# Editing a minibinder against an OCP N-terminal domain-containing protein

The starting design was a 64-residue helical minibinder, set against an OCP N-terminal domain-containing protein from Pleurocapsales. All structures and outcomes here were computed rather than measured, and real binding may differ.

Target sequence: MNSTKNVAAEKVYYLHSLEIDEQLAILWYVYRDLIKEGVTPEAERPNENLEESDRLIQKIKQMSPEEQLQIQRDFIIGTNREEFQSYKQYSSNQKLFFWYQLAQEMEKIAVVRVPDDYQLSPDGQQLLNSVKQLSFTNQLVFLRDVVGLSAAENS

Starting binder: MSPLELRIARLLVEYARRHGAREYKEVFKAFGRLRKEYPGEAGVPLALEEKFAIVREAHRRLQQ

Modelled complex:
Amino acid sequence: MNSTKNVAAEKVYYLHSLEIDEQLAILWYVYRDLIKEGVTPEAERPNENLEESDRLIQKIKQMSPEEQLQIQRDFIIGTNREEFQSYKQYSSNQKLFFWYQLAQEMEKIAVVRVPDDYQLSPDGQQLLNSVKQLSFTNQLVFLRDVVGLSAAENS
Amino acid sequence: MSPLELRIARLLVEYARRHGAREYKEVFKAFGRLRKEYPGEAGVPLALEEKFAIVREAHRRLQQ
Repeated sequence: MNSTKNVAAEKVYYLHSLEIDEQLAILWYVYRDLIKEGVTPEAERPNENLEESDRLIQKIKQMSPEEQLQIQRDFIIGTNREEFQSYKQYSSNQKLFFWYQLAQEMEKIAVVRVPDDYQLSPDGQQLLNSVKQLSFTNQLVFLRDVVGLSAAENS
Repeated sequence: MSPLELRIARLLVEYARRHGAREYKEVFKAFGRLRKEYPGEAGVPLALEEKFAIVREAHRRLQQ
């Protein structure tokens, strides 16, 4: 029962037990280092879902910084809001690609992110260190599972 | 598991029962809350693997 797959799921569940802004900070830190190494998710097959995610990204860019951060929290938690209706229909890979698109906008300072000097709790730092010891592929799998496995997964 | 880990698992089972947590991911959330609300024994420094072992044991007991 306790395979490599089960251990990866435990890290995801542990992340979701942390404060929401700490979860966002950890996601950003993992993304940042993967990008430095040239590791990105492969795009989903070309289809209309890419147009929908582009529209959603543009909508988020028009929001205030406060609302931009709130929608990030809402998407990870799974809070019911208008914009979440489209997002929740995305596959896990499409959600991961969406978050990579959003993170590119954070790099451009077009979308707000949790500040670089955010202080992780000891528990959060411990998790981040553990994720960073995974292969780059498994770090991508971690990110995909986090964004695809919302805190309210039972819905 | 160490005696400390077993004591923390018992605390987690009691806490989870009070809050209706039974499923594995719910027990993880319950553990995080327990450590914040009652940091004494549950809040001691633990390796990540020890934390996972505590949650597995508490979850197993909650299925009984």

The binder faced the target with helices 2 and 4. Its Y24, K25, F28, L48 and F52 covered a patch around target Y13 and Y14. Salt bridges joined binder R35 to target D123, K36 to E19, K51 to D123 and R56 to E10, while the backbone of binder L46 hydrogen-bonded to target Q126.

A script chose the edits, and each mutant was compared with its parent, the best design up to that point.

## F52L

With F52L, predicted affinity fell sharply. In the parent, F52 on helix 4 lay against target E10, K11 and Y14, but the mutant had no reliable bound pose. Leucine is still hydrophobic, so this spot probably needed the size or flat face of the ring.

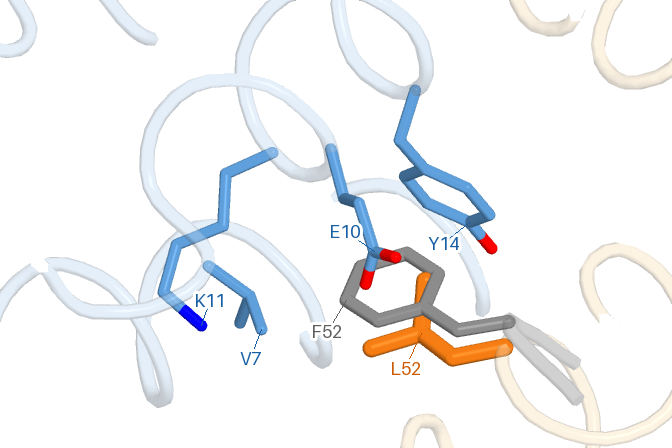
F52L near target E10, K11 and Y14, with the old side chain in gray, the new one in orange and target residues in blue. Throughout, dashed lines are the polar contacts of just the one model drawn; the text counts only contacts that most of the models share.

## F28M and L48A

This mutant's modelled grip was far looser than the parent's. F28 on helix 2 had rested on target E10, Y13 and Y14, and L48 on helix 4 against Y14 and Q126. The model could not place the mutant confidently. Both edits plausibly thinned the packing around Y14, though their effects could not be separated.

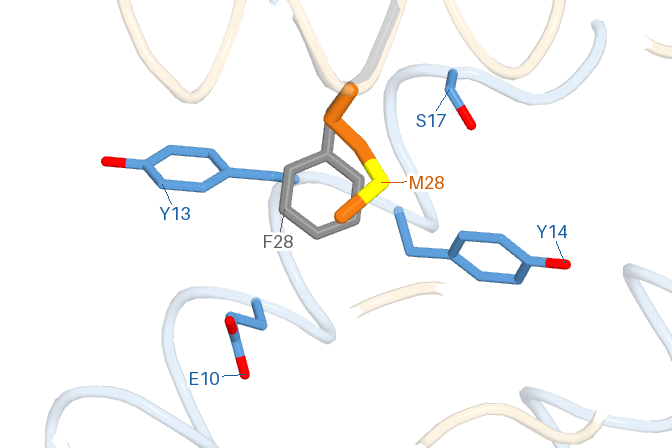
F28M overlaid on the parent's pose, near target E10, Y13 and Y14.

## K25R

With K25R in place, binding was expected to be comparable. The arginine, on helix 2, kept lysine's contact with target Y13 and reached E153 to form a salt bridge. A charge pair near the target's chain end, where mobility is likely, may be worth little. The parent stayed.

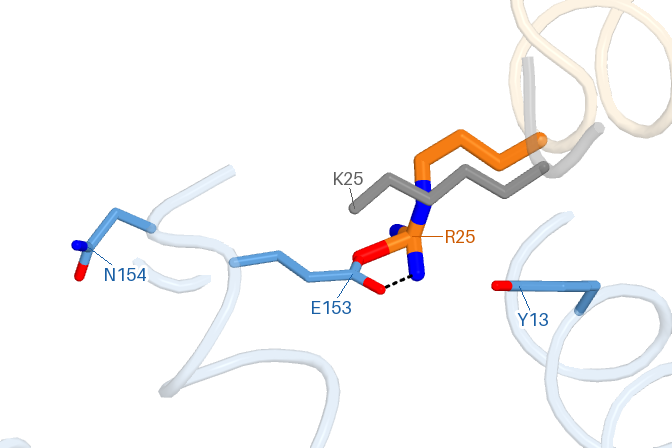
K25R beside target Y13 and E153.

## F52Y and R56Y

Relative to the parent, predicted binding deteriorated badly, and no dependable pose emerged. On helix 4, F52Y added a hydroxyl to the ring lying on target E10, K11 and Y14, while R56Y removed the charge that had paired with E10. Either could have been responsible.

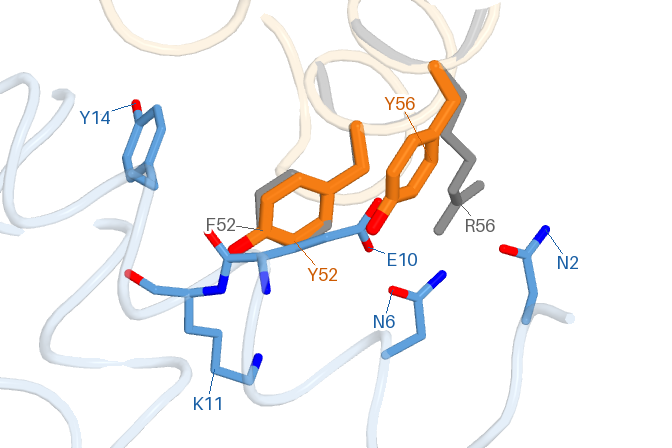
F52Y and R56Y overlaid on the parent's pose, near target E10, K11 and Y14.

## K29R and L46P

Introducing K29R and L46P greatly lowered computed affinity and left the pose uncertain. K29 on helix 2 had only grazed target H16, S17 and A151, whereas L46, in a loop, had hydrogen-bonded to Q126 through its backbone. Proline lacks an amide hydrogen and restricts loop shape, making it the likelier suspect.

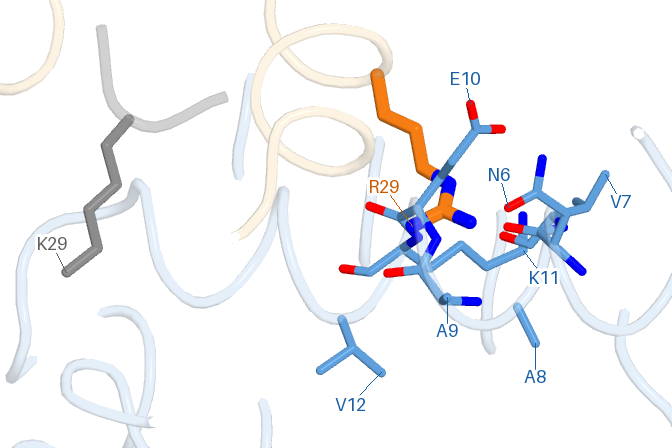
K29R overlaid on the parent's pose, with target residues N6 through V12.

## E26S

According to the model, E26S increased binding. Neither glutamate nor serine at this helix 2 position made steady contact with the target, so the contacts did not explain the gain. Removing a negative charge might suit this acidic target, but that is conjecture. This mutant became the parent.

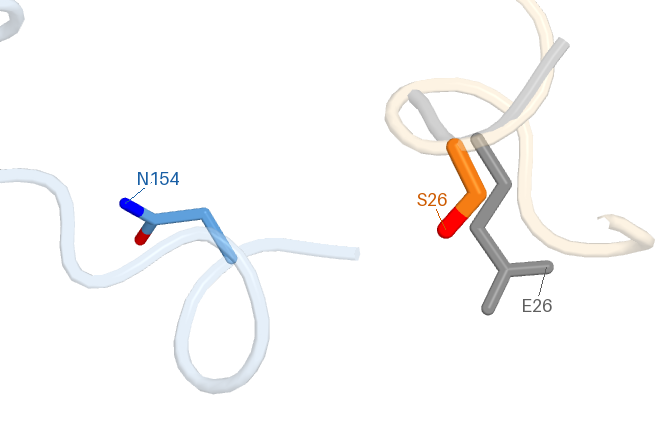
E26S with target N154.

## A47L and L48E

For this pair, predicted affinity worsened greatly, with no trustworthy pose. A47, in a loop, had merely brushed target Q126, while L48 had sat against Y14 and Q126. Burying a carboxylate in place of leucine is usually costly, although the added bulk at 47 could also have interfered.

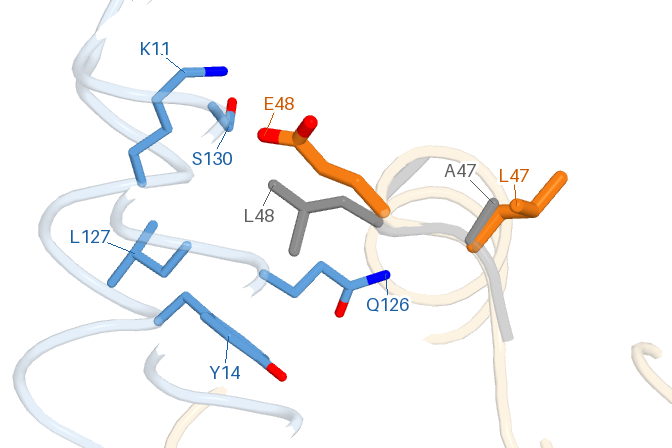
A47L and L48E overlaid on the parent's pose, near target Y14 and Q126.

## Y24F and R35Q

The mutant's predicted hold on the target was looser. On helix 2, F24 still lay against target E10 and Y13 but lacked tyrosine's hydrogen bond to E10. Neutral Q35 gave up the salt bridge to D123 and scarcely reached it. This mutant alone could not show which loss mattered.

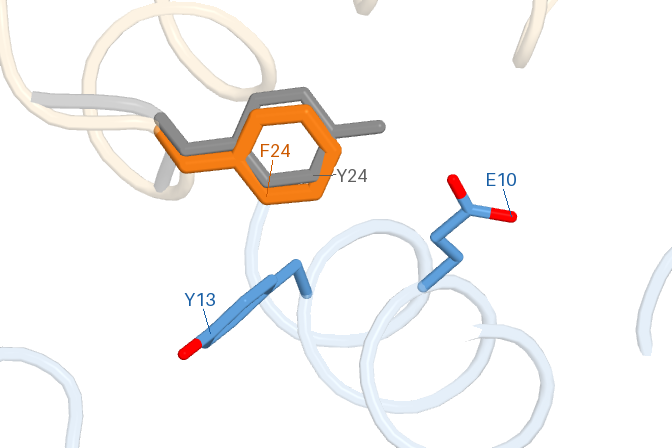
Y24F beside target E10 and Y13.

## Y24L and K25R

With these edits, binding was likely to be better. L24 kept contact with target Y13 but let go of E10, and R25 again rested on Y13 and paired with E153. K25R alone had been neutral in an earlier parent, which pointed to the leucine or the combination. The Y24 hydrogen bond was evidently dispensable, shifting suspicion for the previous result toward R35Q. Both edits were carried forward.

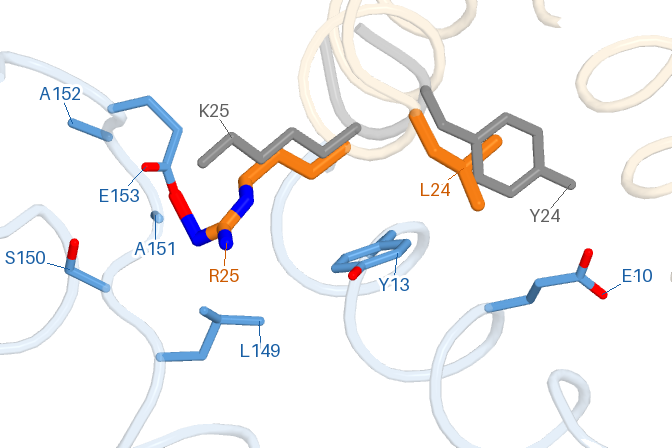
Y24L and K25R near target E10, Y13 and E153.

## A47L and K51R

Against the new parent, computed binding declined steeply. L47 only brushed target Q126, as alanine had. R51, on helix 4, preserved lysine's contacts with Y14 and its salt bridge to D123, but lost the hydrogen bond to Q126. Binder R56 also stopped packing against E10. Lysine's compact tip may have fitted this junction better, though A47L had now appeared in two poor mutants.

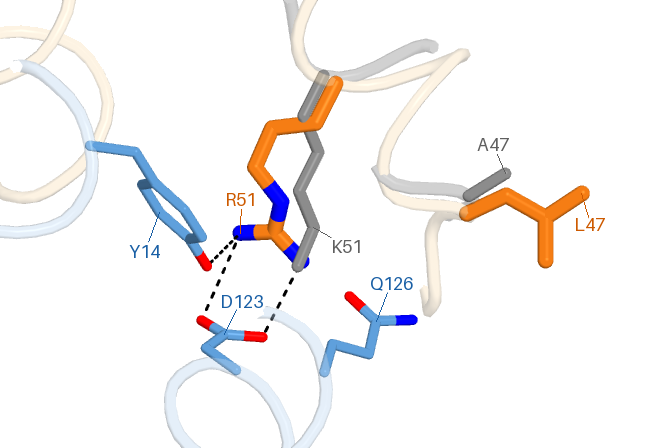
A47L and K51R near target Y14, D123 and Q126.

## K36R

Introducing K36R left predicted affinity about the same. On helix 2, arginine retained the salt bridge to target E19, packed against that residue and added a hydrogen bond to the S17 backbone. Either positive side chain apparently served here, and the edit was not kept.

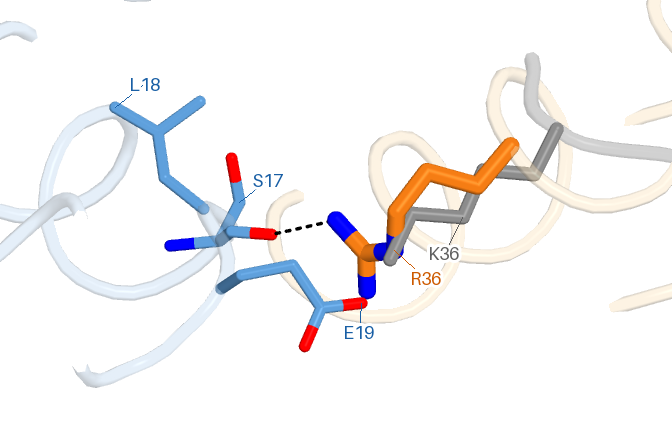
K36R beside target S17 and E19.

## F28L and L46F

In the model, these edits greatly decreased binding and left no convincing pose. F28L removed the ring that had spanned target E10, Y13 and Y14, while L46F enlarged the loop residue whose backbone met Q126. Both positions had now changed twice with poor results, but never alone.

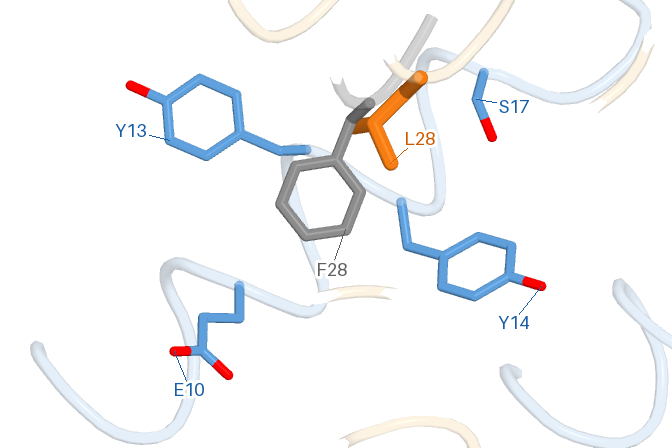
F28L near target E10, Y13 and Y14.

## K29R and G32A

Here, predicted affinity improved. K29 had rested on target S17 in this parent, whereas R29 hydrogen-bonded to the backbone of A151. Position 32 went from no steady contact to lightly touching S17, and alanine may also have steadied helix 2, since it favors helices more than glycine does. Neither edit could take sole credit, but the result supported blaming L46P earlier. Both joined the parent.

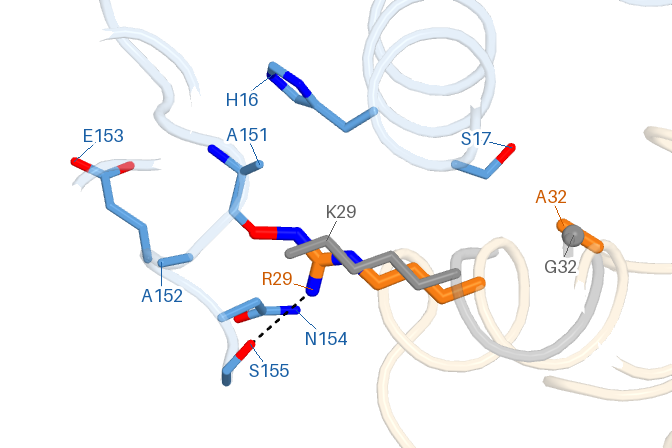
K29R and G32A near target S17 and A151.

## E23R

The E23R mutant's computed grip was much looser. In this binder loop, glutamate had made no steady target contact, and arginine only skimmed target S155. The contacts offered no explanation, but the result showed that adding positive charge was no general recipe.

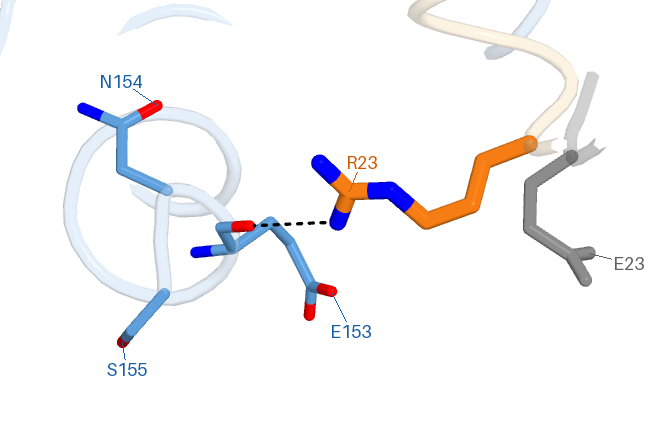
E23R near target E153, N154 and S155.

## L46H and F52Y

With L46H and F52Y, binding was expected to be far poorer, and the pose was unresolved. The parent had used the L46 backbone to reach target Q126, and F52 to cover E10, K11 and Y14. Tyrosine's hydroxyl may have fitted badly, or histidine may have disturbed the loop.

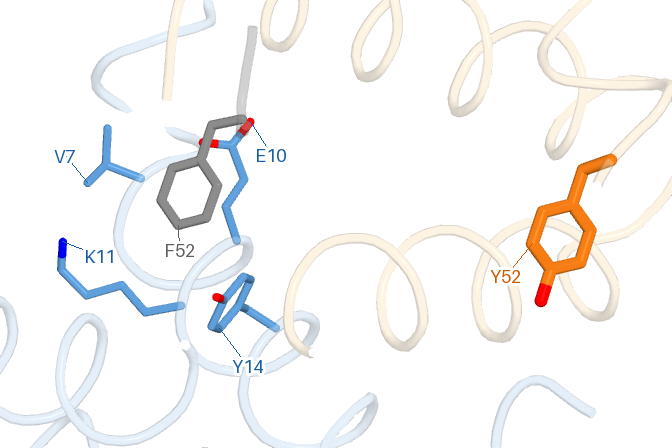
F52Y overlaid on the parent's pose, near target E10, K11 and Y14.

## R35H and L48Q

Compared with the parent, modelled binding deteriorated markedly. H35 lost the salt bridge to target D123. Q48 still packed on Y14 and Q126, and gained hydrogen bonds to Q126, S130 and the L127 backbone. Elsewhere, however, binder R29 lost its bond to A151, L46 its bond to Q126, and K51 its packing on Y14. The new polar contacts seemingly could not offset those losses.

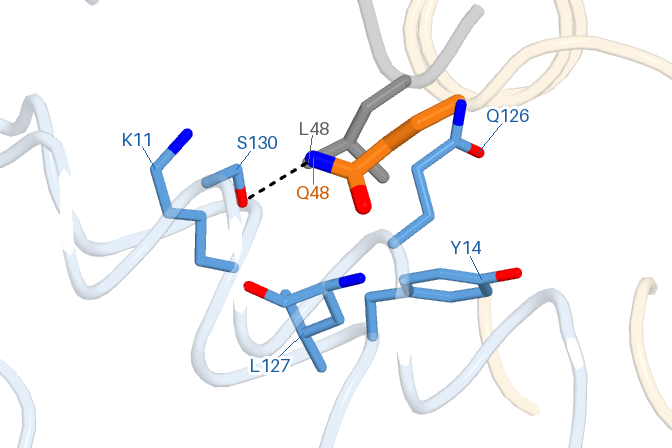
L48Q near target Y14, Q126, L127 and S130.

## The best design

The best design carried Y24L, K25R, E26S, K29R and G32A. It had a confident interface and was predicted to bind far better than the start. R25 remained against target Y13, though its salt bridge to E153 was absent from this model.

Final binder: MSPLELRIARLLVEYARRHGARELRSVFRAFARLRKEYPGEAGVPLALEEKFAIVREAHRRLQQ

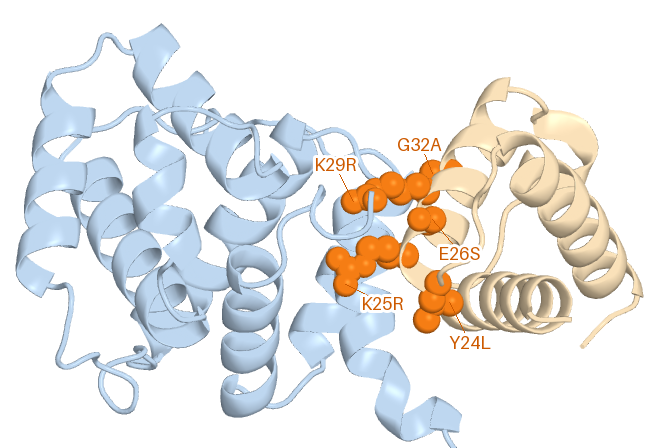
The final complex, with the target in pale blue, the binder in pale orange and side chains that differ from the start as orange spheres.

## What this target wants from a binder

The predictions favor a hydrophobic center over target Y13 and Y14, built from binder F28, L48 and F52. The evidence is cleanest for F52, where leucine alone was very costly. Around that center, they favor positive side chains: R35 and K51 for target D123, R56 for E10, and lysine or arginine at 36 for E19. K51 also links Y14 and Q126, and the L46 backbone holds Q126.

The predicted gains all came on helix 2: serine at 26, leucine at 24 with arginine at 25, and arginine at 29 with alanine at 32. The models argue against arginine at 23 and, on the evidence of paired edits, against replacing F28, L46 or K51, enlarging A47, making L48 small or polar, or removing the charge at 35 or 56.